# Antibody mutations at the FabZ interface

The target is the 3-hydroxyacyl-ACP dehydratase FabZ from Entomospira.

Target sequence: MNNIEELIPHRKPFLMVDALTKADKDGCIGERTFHIEEFYFAGHFPEYPVVPGVLLVEALAQCGGAGAREAALVGDDQLFFLAQIESAKFRKQVRPGDTVRYEVTHLRAGGPLLKQSGKVFLGDEVAVEATWTCIAGPKLGS

Starting Fv, numbered sequentially along each chain: VH: EVQLQQSGAELVKPGASVKLSCTASGFTIASHFMHWVKQRPEQGLEWIGRIIRFYGETKYDPKFQGKATITADTSSNTAYLQLSSLTSEDTAVYYCARLRPPAYWGQGTTLTVSS VL: DIVLTQSQKFMSTSVGDRVSVTCKASQNVRFYVAWYQQKPGQSPKALIYSASSRHSGVPDRFTGSGSGTDFTLTISNVQSEDLAEYFCQQYSSVVRTFGGGTKLEIK

Backbone model:
Amino acid sequence: MNNIEELIPHRKPFLMVDALTKADKDGCIGERTFHIEEFYFAGHFPEYPVVPGVLLVEALAQCGGAGAREAALVGDDQLFFLAQIESAKFRKQVRPGDTVRYEVTHLRAGGPLLKQSGKVFLGDEVAVEATWTCIAGPKLGS
Amino acid sequence: EVQLQQSGAELVKPGASVKLSCTASGFTIASHFMHWVKQRPEQGLEWIGRIIRFYGETKYDPKFQGKATITADTSSNTAYLQLSSLTSEDTAVYYCARLRPPAYWGQGTTLTVSS
Amino acid sequence: DIVLTQSQKFMSTSVGDRVSVTCKASQNVRFYVAWYQQKPGQSPKALIYSASSRHSGVPDRFTGSGSGTDFTLTISNVQSEDLAEYFCQQYSSVVRTFGGGTKLEIK
């Protein structure tokens, strides 16, 4: 198990980032391979499995949160919840067996809000692009 | 300000057990990974394990399985390291630490196991 | 376990010099490397995380670099207070491991 689970609270079956490959004050890069055994492929769609687009936005948010945590832009004692998706464009389908790269830019970090933009790459092509905002939840252990 | 205050030096006999403490001020340990590290002069730094109470997760280096038990008490904001079946190999300085930025280390507790 | 090797156990230098402490990992740890300074009689102090990011309050003369398996801590304009032992640490896996340390003496 790599360290991604020490950066974000997400666990199987709802952990959508395998690893970070870069993280700094400006952004982060992550990667993930999707497998046919993942729970949503049975229903989306039974004879045409594709990763739901909304789960790719969730994956970008997970990657962005992990990257912000690694770069010390947000506190370790707070959860962040997705509050708004300002925009999302779905350009290409991601299928079982595909490996994607997440590229996330921190637009605003270091307060109660974490605003980011990002892209999901399949090879050199953009499959998804989005802008979203997370807000800080209750502090853990208070 | 953040501090990790560790319990005082211990002198114990082989075969006994000891429980070391690490009390945090300036933050709540329940929501942070708290680590324990062993240091011997010729062996360097050895990671023992870590705990986070919020997730109920405790992990150990396999070579400390059965030797070390890490716990935490949220009401006293204190992490603990218990070492069992002590031998001379357990003679060391033990640190508690929060390793994520901003990082903090306790002052260390010297344990001497001597007959 | 991921083994970290600091090939130089001991280095001697002078105030104002530039020195580099190396750390080699037995497998790819990406950028998940931290560096610690330990002065005689003191607990470790964090210098670098994420291979190259300075912790708050760490002087600019401390620079981390590298990725994958080869990492370097560079101290430019060495000061007398930099007399310490320096350790690398990987956190690519749940089980952390440390390098054996490099003792820096200042003449």
């Amino acid at each position: 198990m790599n360290n991604i689970e020490e950066l974000i609270p997400h666990r199987k079956p709802f952990l959508m980032v395998d690893a970070l490959t870069k993280a700094d004050k400006d952004g982060c890069i992550g990667e993930r391979t999707f497998h046919i055994e993942e729970f949503y492929f049975a229903g989306h769609f039974p004879e045409y499995p594709v990763v739901p687009g909304v789960l790719l936005v969730e994956a970008l948010a997970q990657c962005g949160g992990a990257g912000a945590r690694e770069a010390a832009l947000v506190g370790d004692d707070q959860l962040f919840f997705l509050a708004q998706i300002e925009s999302a464009k779905f350009r290409k389908q991601v299928r079982p067996g595909d490996t994607v790269r997440y590229e996330v830019t921190h637009l605003r970090a270091g307060g109660p809000l974490l605003k980011q933009s990002g892209k999901v790459f399949l090879g050199d092509e953009v499959a998804v692009e989005a802008t979203w905002t997370c807000i800080a939840g209750p502090k853990l252990g208070s | 300000e953040v501090q990790l205050q560790q319990s005082g030096a211990e002198l114990v006999k082989p075969g006994a057990s000891v429980k070391l403490s690490c009390t945090a001020s300036g933050f709540t340990i329940a929501s942070h990974f708290m680590h324990w590290v062993k240091q011997r002069p010729e062996q360097g730094l050895e990671w023992i394990g870590r705990i986070i109470r919020f997730y109920g997760e405790t992990k150990y280096d396999p070579k400390f399985q059965g030797k070390a038990t890490i716990t935490a008490d949220t009401s006293s904001n204190t992490a603990y390291l218990q070492l069992s079946s002590l031998t001379s190999e357990d003679t060391a300085v033990y640190y508690c630490a929060r390793l994520r930025p901003p990082a903090y280390w306790g002052q260390g507790t010297t344990l001497t196991v001597s007959s | 376990d991921i083994v970290l090797t600091q090939s130089q156990k001991f280095m001697s230098t002078s105030v104002g010099d530039r020195v580099s402490v190396t750390c080699k990992a037995s497998q790819n740890v990406r950028f998940y490397v931290a560096w610690y300074q330990q002065k005689p009689g003191q607990s470790p102090k964090a210098l670098i995380y994420s291979a190259s990011s300075r912790h708050s309050g760490v002087p600019d003369r401390f620079t981390g670099s590298g990725s994958g398996t080869d990492f370097t801590l560079t101290i430019s304009n060495v000061q007398s207070e930099d007399l310490a032992e320096y350790f690398c640490q990987q956190y690519s896996s749940v089980v952390r491991t440390f390098g054996g340390g490099t003792k820096l003496e200042i003449k």

All structures and outcomes here are computed predictions, and none has been checked by experiment.

## 1. VL Y49F/Y91E

VL Tyr49 packs against target Ala71 and hydrogen-bonds to its backbone, while VL Tyr91 packs against and hydrogen-bonds to target Glu70. How does mutating both change the starting baseline?

Result: Predicted affinity decreases sharply, and no reliable pose emerges. A glutamate beside target Glu70 probably causes repulsion, though neither mutation is tested alone.

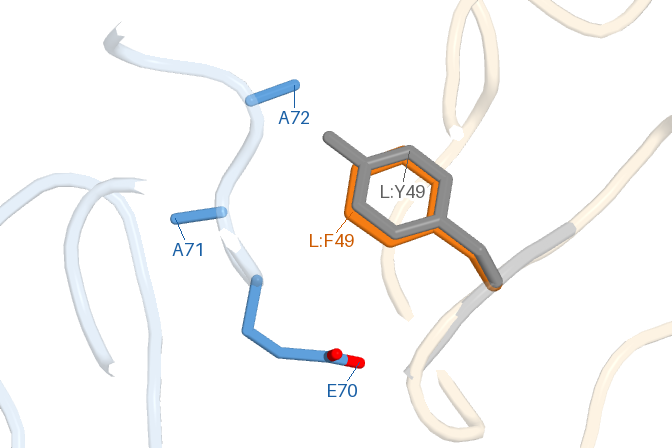
VL Y49F, overlaid on the baseline pose near target Glu70, Ala71 and Ala72, with the old side chain gray, the new orange and the target blue. Throughout, dashed lines are the polar contacts of just the one model drawn; the text follows the consensus of the predictions, so the two can differ.

## 2. VL F31L

VL Phe31 lies against target Leu20, Thr21, Lys22, Ala23 and Glu70. Can leucine take its place?

Result: The mutant is predicted to bind far worse, and its placement is uncertain. Leucine is hydrophobic too, but may be too small to cover this stretch of strand.

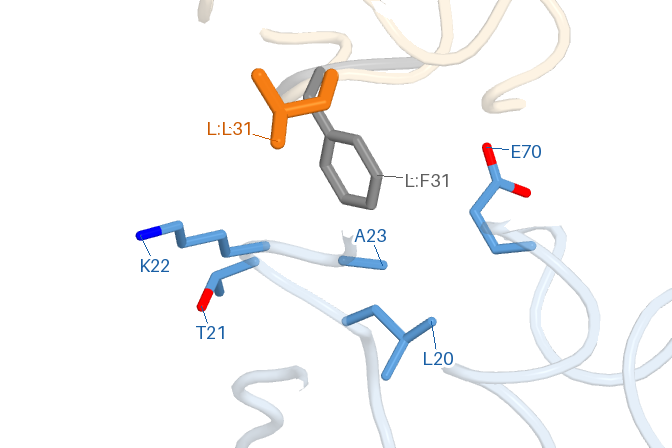
VL F31L, overlaid on the baseline pose beside target Leu20 to Ala23 and Glu70.

## 3. VH R100N

VH Arg100 forms a salt bridge with target Glu70. What does asparagine do here?

Result: It is predicted to destabilize the complex greatly, leaving no dependable pose. A short, neutral side chain presumably cannot replace arginine's reach and charge on this acidic surface.

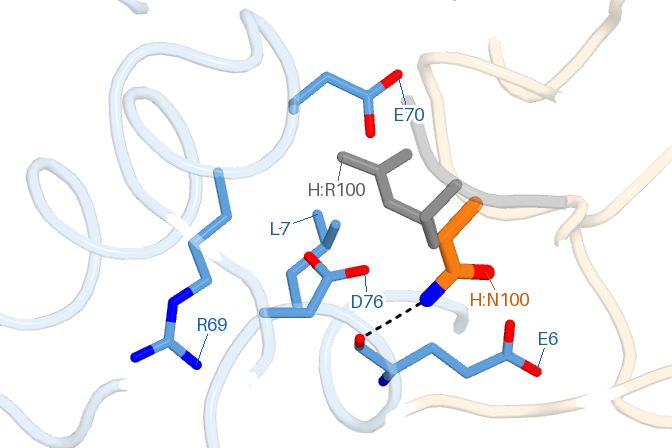
VH R100N with target Glu6, Leu7, Arg69, Glu70 and Asp76.

## 4. VL S50L

VL Ser50 hydrogen-bonds to target Glu70. How does leucine compare?

Result: The mutation is expected to hurt, and the pose is unresolved. Leucine has no hydroxyl to offer the carboxylate and may crowd it.

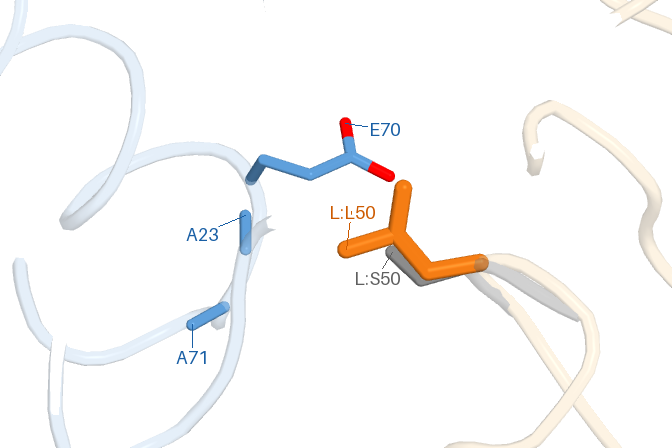
VL S50L, overlaid on the baseline pose near target Ala23, Glu70 and Ala71.

## 5. VL F31Y/Y32E

Next to VL Phe31 and its strand contacts, VL Tyr32 packs against target Asn3 and Glu70 and hydrogen-bonds to Asn3 and the Leu20 backbone. What follows when both change?

Result: Predicted affinity probably decreases, and the mutant cannot be placed with confidence. The added hydroxyl or the new charge near target Glu70 could be responsible. The starting design remains the baseline.

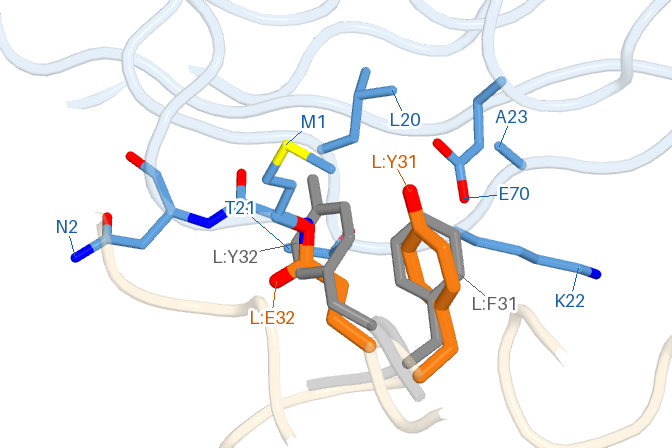
VL F31Y/Y32E with target Met1, Asn2, Leu20 to Ala23 and Glu70.

## 6. VL S92F

VL Ser92 only grazes target Met1, Asn2 and Asn3. What is the effect of phenylalanine?

Result: The mutant is predicted to bind far more tightly and becomes the baseline. VL Phe92 packs against target Asn2 and makes backbone hydrogen bonds with Asn2 and Asn3, while VL Val94 pairs its backbone with that of target Met1. Securing the target's N-terminus apparently outweighs losing the VL Tyr49 hydrogen bond and the VH His32 contact with target Asp76.

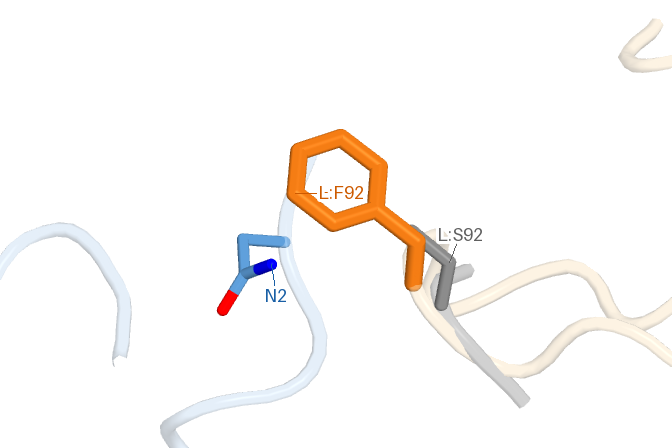
VL S92F beside target Asn2.

## 7. VH S31G and VL R30Y

VH Ser31 rests against target Asp77 and Leu140. VL Arg30 touches target Thr21 and forms a salt bridge with target Glu31. How does this pair fare?

Result: Predicted affinity increases, and both mutations are kept. VL Tyr30 retains the Thr21 contact without the salt bridge, and VH Gly31 hardly reaches the target. These contacts do not explain the gain.

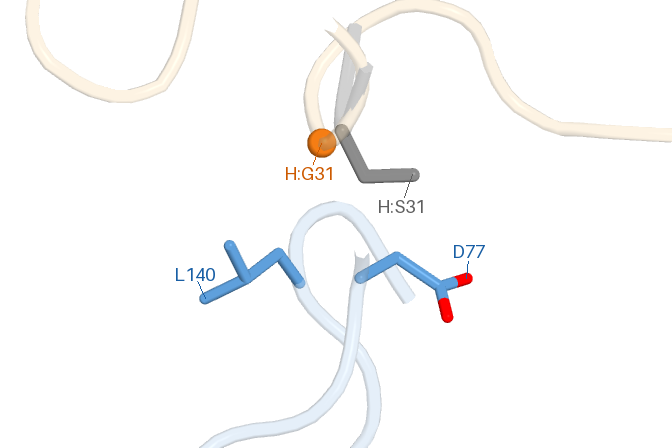
VH S31G near target Asp77 and Leu140.

## 8. VH H32S and VL F92M

In this baseline, VH His32 packs against target Asp77, and VL Phe92 against target Met1. What happens without the rings?

Result: The mutant is predicted to bind more weakly. VH Ser32 has no lasting target contact, and VL Met92 makes only a backbone hydrogen bond with target Asn3. Lost packing at either site may outweigh a new salt bridge from VH Arg98 to target Asp76.

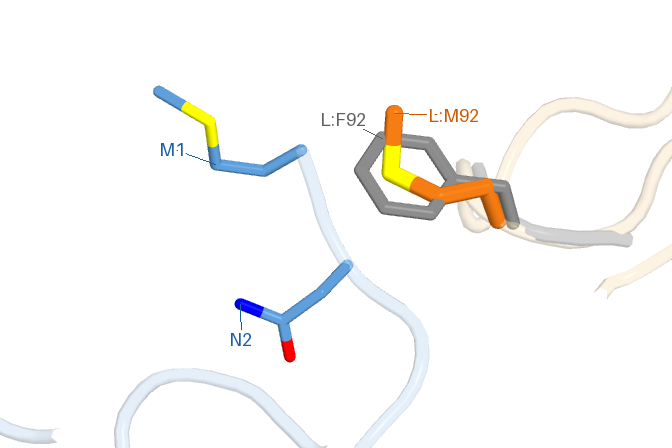
VL F92M beside target Met1 and Asn2.

## 9. VH Y55L and VL Y32P

VH Tyr55 sits against target Pro9. VL Tyr32 now packs against target Leu20 and hydrogen-bonds to its backbone. What does replacing both tyrosines do?

Result: The pair is predicted to stabilize the complex and joins the baseline. VH Leu55 keeps the Pro9 contact, while VL Pro32 and Phe31 now meet target Met1. VH Phe33 gains target Glu5, and VH Phe54 takes over target Gly141 from VH Thr28. Nonpolar packing around Met1 may contribute, but the mutations' separate effects are unknown.

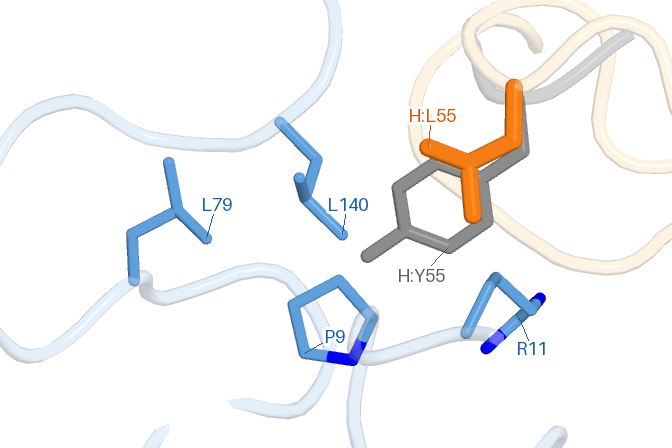
VH Y55L with target Pro9, Arg11, Leu79 and Leu140.

## 10. VH A30N/H32N

VH Ala30 brushes target Gly141, and VH His32 packs against and hydrogen-bonds to target Asp77. How do asparagines compare?

Result: Predicted affinity decreases. VH Asn30 reaches Gly141, but VH Phe54 loses it, and VH Asn32 scarcely meets Asp77. VH Arg100 also loses a hydrogen bond to the target Glu70 backbone. As in mutant 8, removing the histidine is a plausible but unisolated cause.

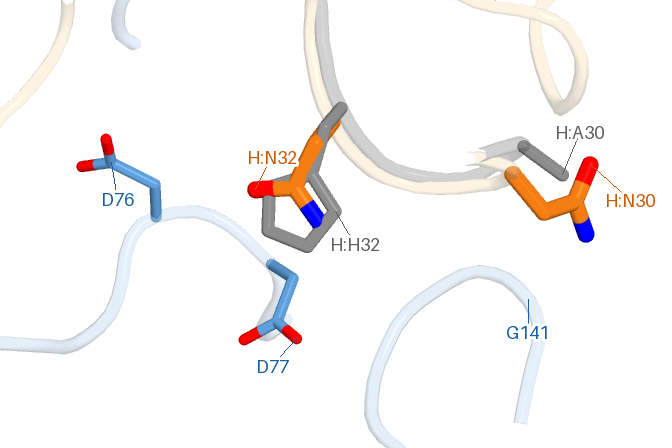
VH A30N/H32N with target Asp76, Asp77 and Gly141.

## 11. VL Y30F/V94I

VL Tyr30 contacts target Thr21, and VL Val94 contacts target Asn3. What comes of these substitutions?

Result: Predicted affinity is essentially unchanged, so the baseline stands. Both contacts persist, suggesting that neither the lost hydroxyl nor the added carbon matters much.

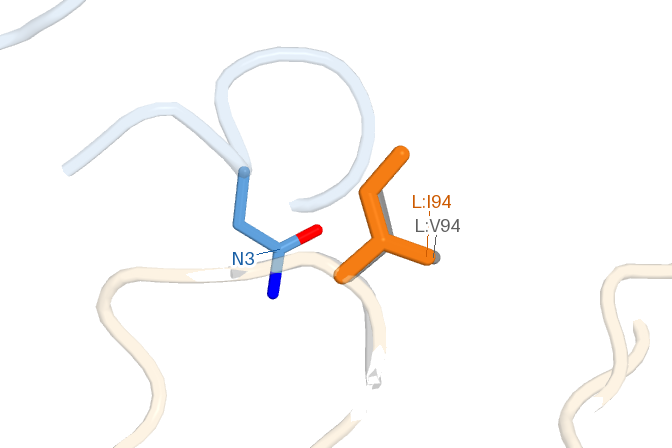
VL V94I beside target Asn3.

## 12. VH R50Y and VL Y30Q

VH Arg50 packs against target Glu6, forms a salt bridge with it and hydrogen-bonds to target Asn3. VL Tyr30 lies on target Thr21. What is expected when both are replaced?

Result: The mutant is predicted to bind much more weakly. VH Tyr50 still touches Glu6 but makes neither polar bond, and VL Gln30 trades Thr21 for a hydrogen bond to the target Met1 backbone. Packing against target Glu5 and Asn3 is also lost. The missing salt bridge is a likely contributor, though both mutations could matter.

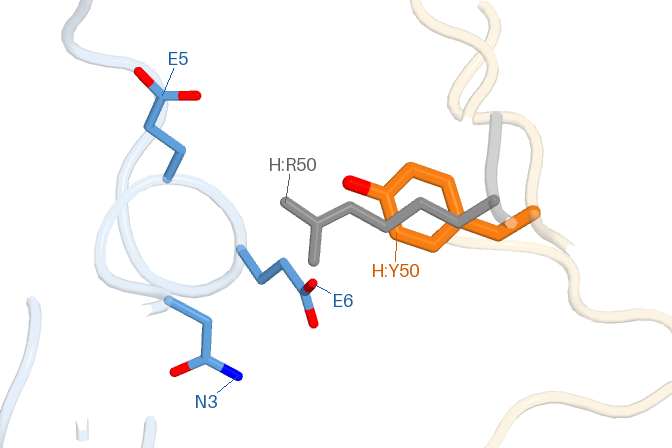
VH R50Y with target Asn3, Glu5 and Glu6.

## 13. VH G31S and VL F31Y

VH Gly31 makes little target contact, while VL Phe31 spans target Met1, Leu20 to Ala23 and Glu70. What does a hydroxyl-bearing residue at each site do?

Result: The pair is expected to hurt badly. VL Tyr31 keeps the strand but loses Met1. VH Ser31 packs against target Leu140, while VH His32 loses target Asp77 and VH Arg50 loses target Asn3. Tyrosine here also appears in mutant 5 and may fit poorly, but is never tested alone.

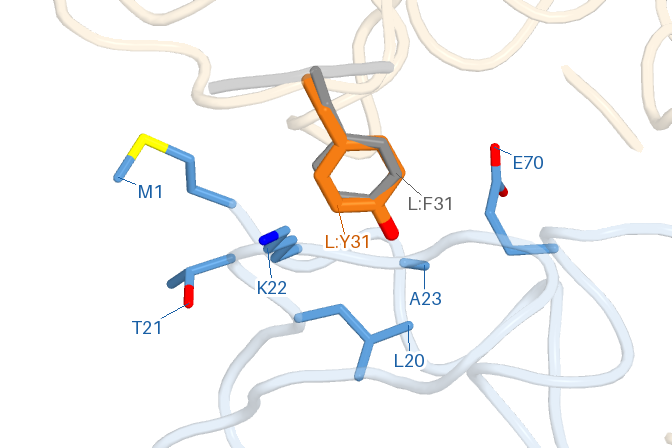
VL F31Y with target Met1, Leu20 to Ala23 and Glu70.

## 14. VL F92N

VL Phe92 packs against target Met1 and Asn2 and pairs its backbone with those of Asn2 and Asn3. How does asparagine fare?

Result: Predicted affinity stays about the same, and the baseline is retained. VL Asn92 preserves the backbone pairing and Met1 packing and adds hydrogen bonds to the Met1 and Asn2 backbone, although some VH contacts slip. Holding the N-terminus seems to matter more than having a ring.

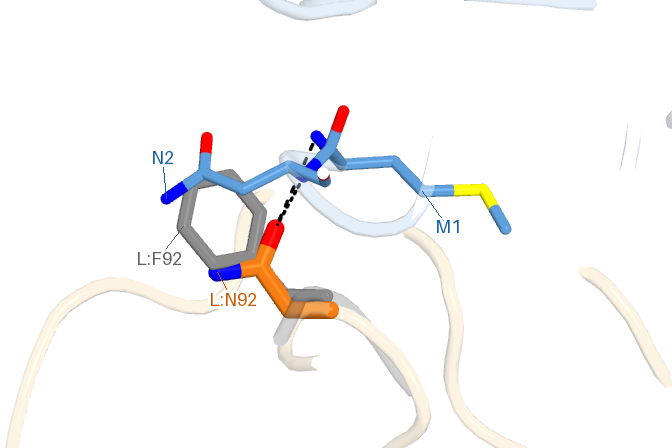
VL F92N beside target Met1 and Asn2.

## What the predictions favor

The best design is mutant 9, carrying VH S31G/Y55L and VL R30Y/Y32P/S92F. It is predicted to bind far better than the starting Fv, with a confidently modelled interface.

Final sequence: VH: EVQLQQSGAELVKPGASVKLSCTASGFTIAGHFMHWVKQRPEQGLEWIGRIIRFLGETKYDPKFQGKATITADTSSNTAYLQLSSLTSEDTAVYYCARLRPPAYWGQGTTLTVSS VL: DIVLTQSQKFMSTSVGDRVSVTCKASQNVYFPVAWYQQKPGQSPKALIYSASSRHSGVPDRFTGSGSGTDFTLTISNVQSEDLAEYFCQQYFSVVRTFGGGTKLEIK

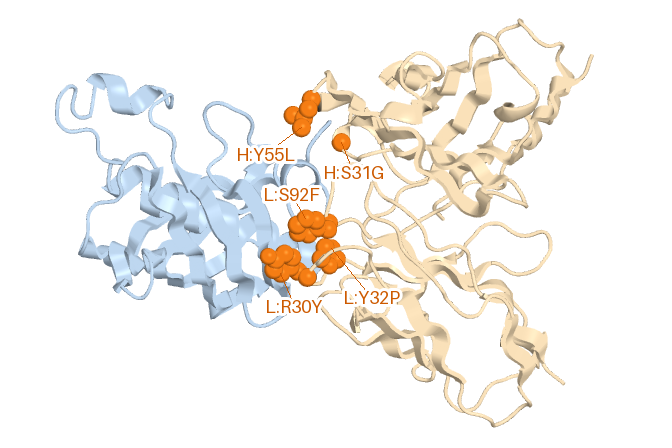
The final complex, with the target pale blue, the binder pale orange and the mutated side chains as orange spheres.

The predictions favor positive charges and hydrogen-bond donors facing the target's acidic residues: VH Arg100 at Glu70 and Asp76, VL Ser50 and Tyr91 at Glu70, VH Arg50 and VL Arg96 at Glu6, and VH His32 at Asp77. They favor phenylalanine at VL 31 against the target's Leu20 to Ala23 strand, and phenylalanine or asparagine at VL 92 to hold its N-terminus. Either tyrosine or phenylalanine suits VL 30, and VH Gly31, VH Leu55 and VL Pro32 are supported only as parts of paired mutations.

The clearest changes to avoid are leucine at VL 31 or VL 50 and asparagine at VH 100. On the weaker evidence of double mutants, the predictions also disfavor glutamates near target Glu70, tyrosine at VL 31, and the loss of VH Arg50 or His32.